# Nanobody mutations at the interface with a DUF35 protein

The target was a DUF35 domain-containing protein from Alphaproteobacteria.

Target sequence: MNHHMRLKYTLPEGDLMHYFAALHRGDALASECSSCGDVAYPARVLCRICGSESVGWVNLSGKATVVQRVDGRNSSYALVRFTGADTLSTVALINPSSQVSTGQLSMPPADRPGLWLTLDKILKEDAHV

Starting nanobody sequence: EVQLVESGGGLVQPGGSLRLSCAASGFTYSIKHLSWVRQAPGKGLEWIGRIYLYGDTEYNPSLQSLVTISRDNSKNTLYLQMNSLRAEDTATYYCARDRLSDPLSADYWGQGTTVTVSS

Structure prediction before any mutation:
Amino acid sequence: MNHHMRLKYTLPEGDLMHYFAALHRGDALASECSSCGDVAYPARVLCRICGSESVGWVNLSGKATVVQRVDGRNSSYALVRFTGADTLSTVALINPSSQVSTGQLSMPPADRPGLWLTLDKILKEDAHV
Amino acid sequence: EVQLVESGGGLVQPGGSLRLSCAASGFTYSIKHLSWVRQAPGKGLEWIGRIYLYGDTEYNPSLQSLVTISRDNSKNTLYLQMNSLRAEDTATYYCARDRLSDPLSADYWGQGTTVTVSS
């Protein structure tokens, strides 16, 4: 019966649920500030620049360029710039043996939440994007 | 506060080339994505393309072979290079800070610069 209770719980989570659902699919759903146009990825419900709560949703391609990389013994991470985003993002690397500095947002591995990037393979003559 | 000022329009012969400029000011220390939009006389707005802060570009597929967008972040200036111009490219060309969600719904617009392709 109680439609009121479902709507209440859905509204607080609904703003971020689209972002998390997209992330689990490997899609880069970013926020775009209605006031200043700042594009944030990971998505935000408050604009980092002007503090506006009026944000819209935009799909980015998921392509990223590595700005800086840190390789540990058991894990590798990178600071990356997703195409279209005005923010930088920290990602874990799916394939840290690759030396390529571009990549694509990946589905998170099972039970390992967060942002994961698969670095591109060495380009071949007939590679496709 | 935010200003976008286009320049470089004028009369050009068919088959000619033209480079438009857009001087941007009033943003924070870094310029976000910027775009070019045009409007032919009596027609609606047509999105040309966008350049992102770090140089990646996207183009309207119907115009991709005819235009190149570039930027010089040290001068806060956006450029539109147009080649092989035709009479149908006659339009007012606007620099804009478009929305990724709707390229024809921009936060800021320039005054426009008019390009006339005449034969």

All structures were modelled, and every effect on binding was predicted from them rather than measured.

## CDR3 and the target's E32 to C36 segment

The first trial changed R to Y at position 99 and S to F at position 101 of the binder. R99 had rested against target E32 and hydrogen-bonded to the S34 backbone, while S101 had bonded to E32 through both backbone and side chain. Relative to the parent, the pair was likely detrimental to binding. The variant could not be placed reliably on the target. Phenylalanine lacks serine's hydroxyl, a plausible cost, but neither mutation was isolated.

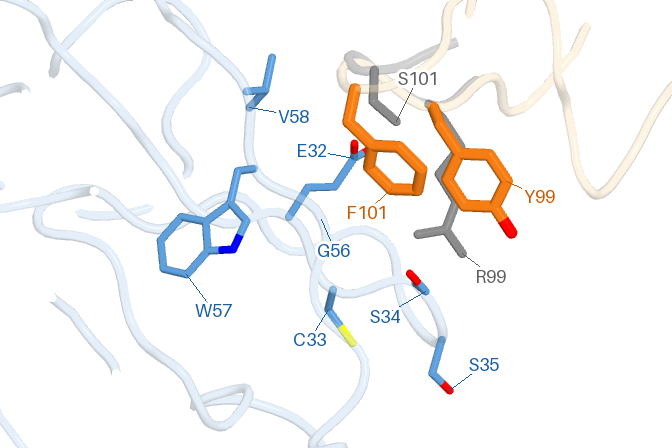
R to Y at position 99 and S to F at position 101, with old side chains gray, new ones orange, and target residues including E32, S34 and V58 blue. These views use one predicted model apiece and draw its polar contacts as dashes; the text goes by what most predictions agree on, which may be fewer bonds.

Next came R to Y at position 97, where the arginine had touched target C36 and hydrogen-bonded to its backbone. The variant was predicted to be a worse binder than the parent, and its placement was uncertain. A rigid aromatic ring probably could not reproduce arginine's flexible reach to that backbone.

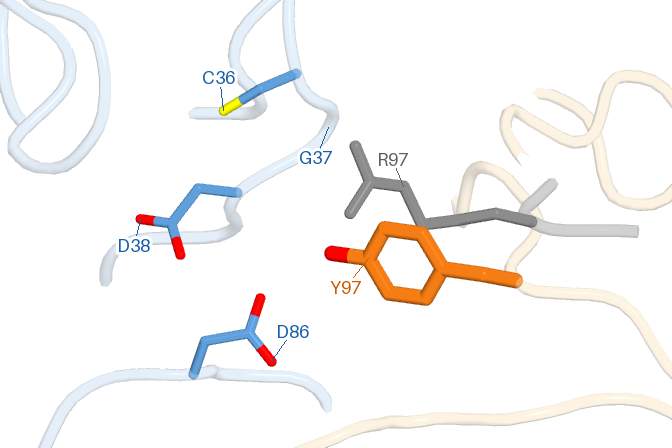
R to Y at position 97, with target C36, G37, D38 and D86.

R to T at position 99 replaced the arginine lying against target E32 and S34. With threonine in place, the modelled binder appeared to underperform the parent by a wide margin. No dependable binding mode emerged, but threonine was presumably too short to reach the S34 backbone.

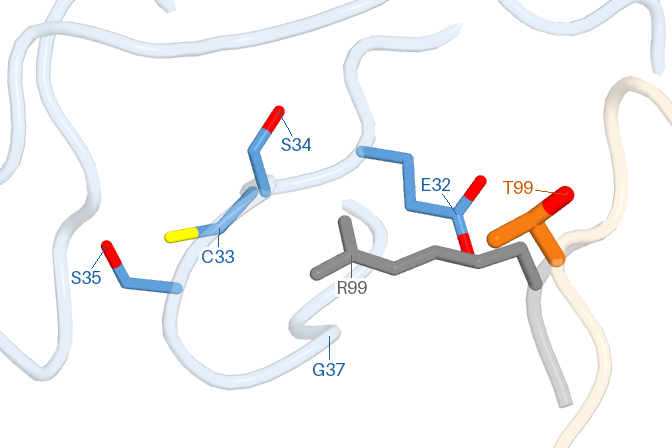
R to T at position 99, with target E32, S34 and their neighbours.

## CDR2 and CDR3 contacts

D to N at position 56 was combined with R to E at position 97. Binder D56, in CDR2, had only grazed target T83, whereas R97 had bonded to the target's C36 backbone. Swapped into the parent, these mutations impaired predicted binding and left the contacts unresolved. Glutamate cannot donate arginine's hydrogen bond, although position 56 may also have contributed.

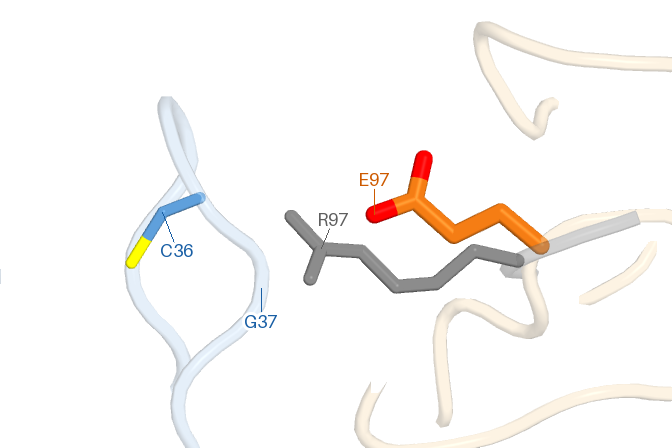
R to E at position 97, with target C36 and G37.

Y to T at position 54 and R to N at position 99 replaced a CDR2 tyrosine resting on target R81 and the arginine bonded to target S34. Together they were likely to be highly detrimental to binding. The complex had no well-defined arrangement. Both replacements were shorter and may have left gaps at the interface.

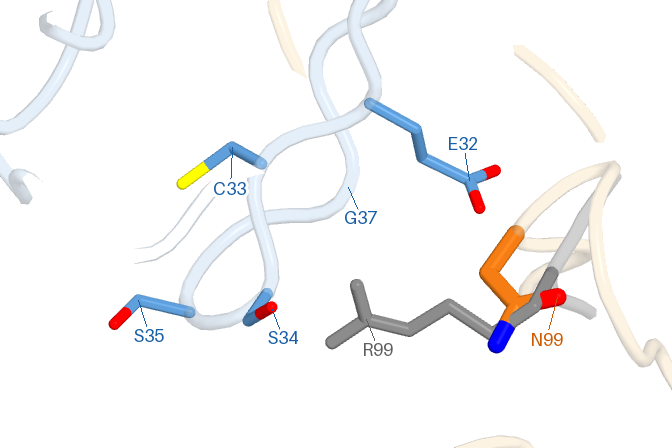
R to N at position 99, laid onto the parent's pose, with target E32, S34 and nearby residues.

L to D at position 100 altered a CDR3 residue that had nestled against target E32, V39 and V58, with its backbone hydrogen-bonded to E32. The variant was computed to be a far worse binder than the parent and could not be positioned with confidence. A carboxylate probably suited neither the nonpolar valines nor the negative charge of E32.

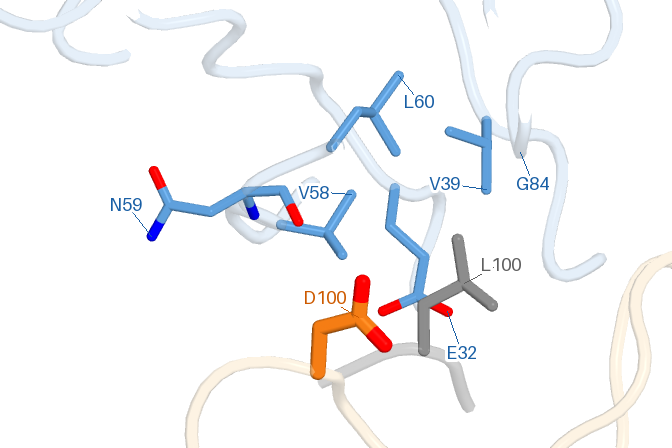
L to D at position 100, with target E32, V39, V58, L60 and G84.

R to N at position 99 was then tested alone, again replacing the partner of target E32 and S34. With it, the binder appeared in the models to fall far behind the parent, and its contacts were uncertain. This mutation thus sufficed for a large predicted loss without any change at position 54. Asparagine can donate hydrogen bonds, so arginine's length or charge probably mattered.

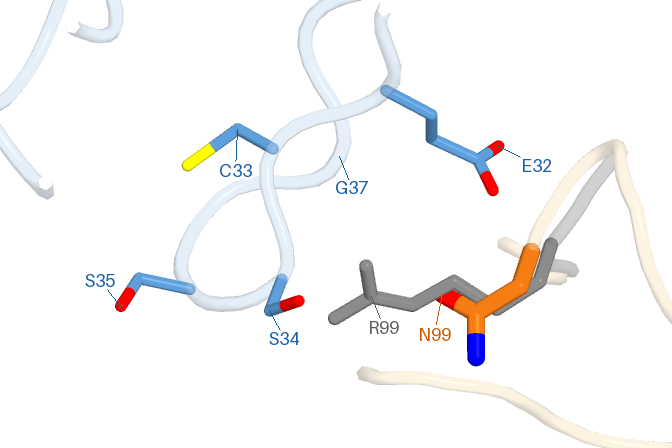
R to N at position 99, overlaid on the parent's pose beside target E32, C33 and S34.

Y to Q at position 54 and R to Y at position 99 revisited the residues facing target R81 and the E32 to S34 stretch, respectively. Introduced into the parent, they weakened predicted binding, and no trustworthy pose was found. Both variants with tyrosine at 99 lost less than those with threonine or asparagine, suggesting that bulk partly compensated, though accompanying mutations blurred the comparison.

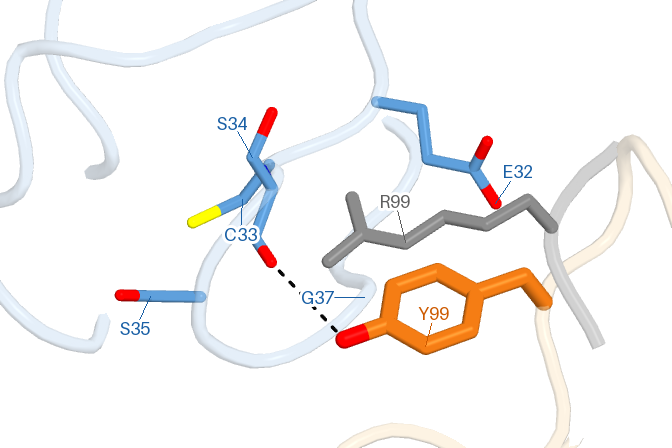
R to Y at position 99, with target E32, S34 and G37.

## The surface around target G37

H to Y at position 33 was paired with Y to F at position 54. Binder H33, in CDR1, had lightly contacted target E32, G37 and V39, and Y54 had leaned on target R81. The combination was likely very harmful to binding relative to the parent. Its geometry remained unclear, so crowding at 33 could not be distinguished from loss of the hydroxyl at 54.

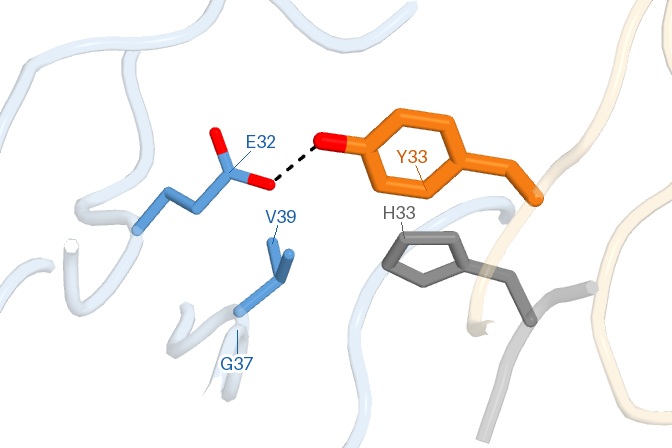
H to Y at position 33, with target E32, G37 and V39.

D to L at position 107 replaced a CDR3 aspartate that had only skimmed target S34, C36 and G37. The variant was predicted to be a better binder and became the parent. L107 settled against C36, probably because a nonpolar side chain suited the cysteine and cost less to withdraw from water than a carboxylate.

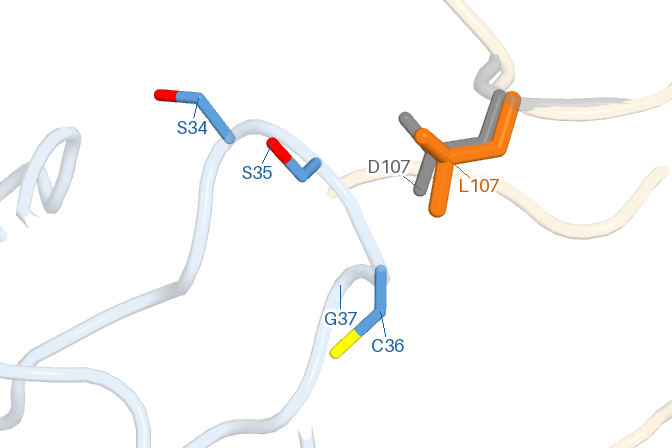
D to L at position 107, with target S34, S35, C36 and G37.

## The target's T83 to D86 loop

The next trial made H to N at position 33 and Y to D at position 52. In this parent, H33 had brushed target G37, V39 and D86, while Y52 in CDR2 had covered target T83 and G84. With both mutations, the modelled binder appeared to underperform the parent badly and lacked a reliable pose. Exchanging an aromatic ring for a negative charge near target D86 was a possible cause, but was not tested separately.

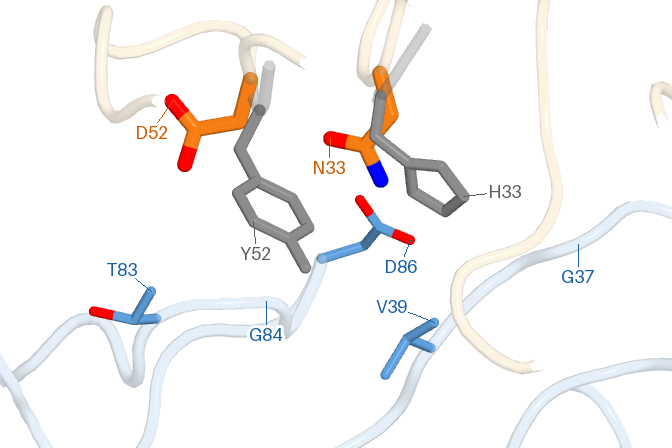
H to N at position 33 and Y to D at position 52, with target G37, V39, T83, G84 and D86.

H to R at position 33 was combined with L to I at position 100. Binder H33 had made the same marginal contacts, while L100 had sat against target V39, V58 and G84 and bonded through its backbone to E32. Swapped into the parent, the pair boosted predicted binding and was carried forward.

R33 formed a salt bridge with target D86 and a hydrogen bond to the G37 backbone, and I100 retained leucine's contacts. Elsewhere, binder Y52 gained a hydrogen bond to the target's G84 backbone and left T83, which binder E58 now touched. Binder K32 lost both its contact with target D86 and an unfavorable proximity to the positively charged target R48. The new polar bonds suggested a role for R33, but the gain could be assigned only to the pair.

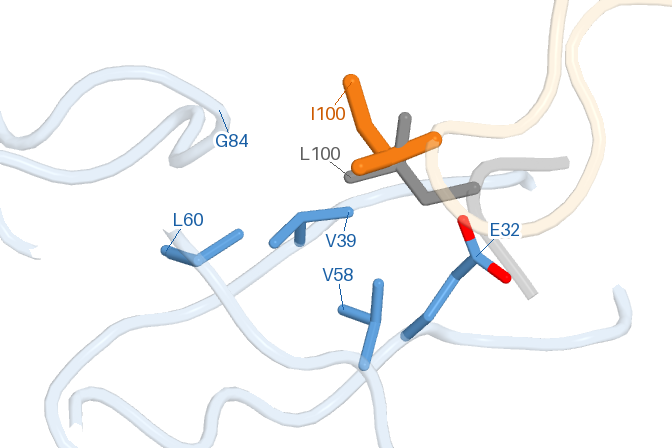
L to I at position 100, with target E32, V39, V58, L60 and G84.

Y to H at position 52 replaced the tyrosine that lay on target G84 and bonded to its backbone. Relative to the parent, this was likely to be severely detrimental to binding. H52 still touched G84, but the hydrogen bond disappeared, as did the contact between binder E58 and target T83. The smaller ring probably could not match the reach of tyrosine's hydroxyl.

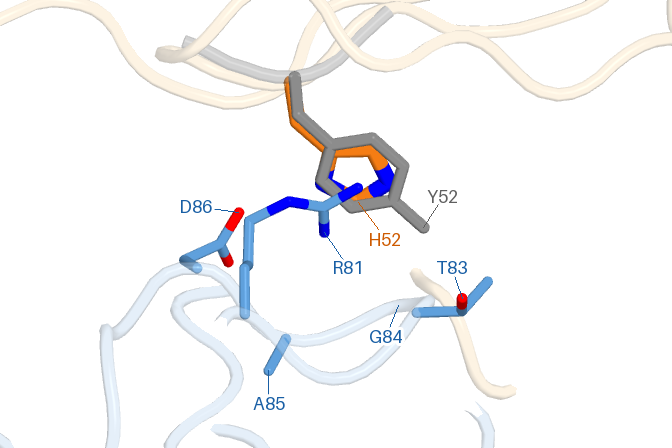
Y to H at position 52, with target R81 and T83 through D86.

## CDR1 and the neighbouring loops

K to R at position 32 accompanied L to V at position 53. Binder K32 had only just reached target I49, and L53 in CDR2 had made no persistent target contact. The variant was expected to be a better binder than the parent and replaced it. R32 remained marginal at I49, and V53 had no lasting contact either, so the contacts did not explain the gain.

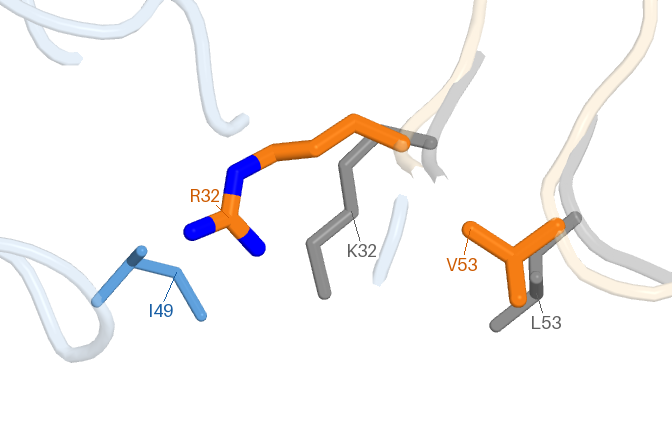
K to R at position 32 and L to V at position 53, with target I49.

Y to L at position 52 was tried with R to T at position 99. Binder Y52 had bonded to the target's G84 backbone, while R99 had only glancing contact with target E32 and S34 in this parent. With these mutations, the binder was predicted to trail the parent by far, and its orientation was unresolved. Either could have contributed, since leucine has no hydroxyl and threonine at 99 had already fared poorly alone.

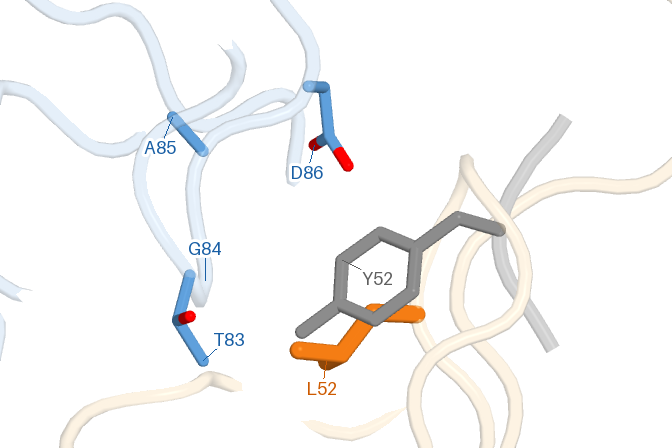
Y to L at position 52, with target T83, G84, A85 and D86.

L to M at position 34 changed a CDR1 residue with no sustained target contact. Placed in the parent, it improved computed binding and was kept. M34 likewise made no consistent contact. An indirect effect on the loop carrying binder R33 was conceivable, but the contacts offered no explanation.

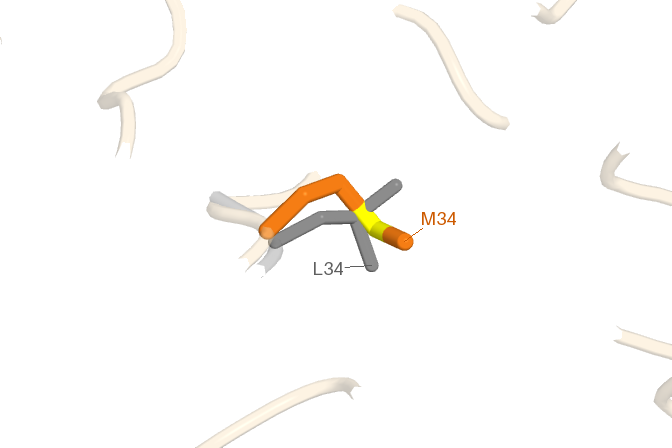
L to M at position 34, with no target residue close enough to be drawn.

## The complete interface

The best design carried K to R at position 32, H to R at 33, L to M at 34, L to V at 53, L to I at 100 and D to L at 107. It was predicted to bind far better than the starting nanobody, with a confidently modelled interface.

Final sequence: EVQLVESGGGLVQPGGSLRLSCAASGFTYSIRRMSWVRQAPGKGLEWIGRIYVYGDTEYNPSLQSLVTISRDNSKNTLYLQMNSLRAEDTATYYCARDRISDPLSALYWGQGTTVTVSS

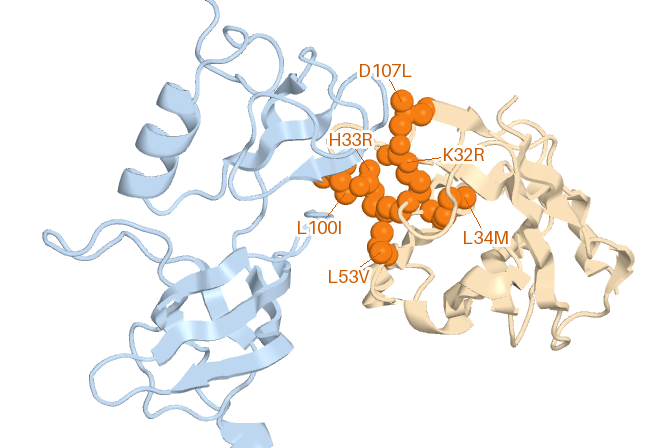
The final complex, with the target pale blue, the binder pale orange and side chains that differ from the start as orange spheres.

In CDR3, the predictions favored long arginines at 97 and 99 to reach the backbone of target C36 and S34. They also favored a branched nonpolar residue at 100 against target V39 and G84, and leucine at 107 against C36. Binder S101 supplied hydrogen bonds to target E32, although it was never changed alone.

In CDR1 and CDR2, the favored arrangement had tyrosine at 52 bonding to the target's G84 backbone and arginine at 33, introduced together with I100, linking target G37 and D86. In the final model, binder Y54 lay against target R81 and L88, and binder D56 formed a salt bridge with R81, but their separate contributions were untested. Binder M34 and the pair R32 and V53 were preferred for reasons that remained unclear.

Overall, the predictions favored long hydrogen-bond donors facing the target's exposed backbone and nonpolar side chains over V39 and C36. They argued against replacing the CDR3 arginines, particularly with short residues at 99, placing a negative charge at 100, or giving up the tyrosine at 52.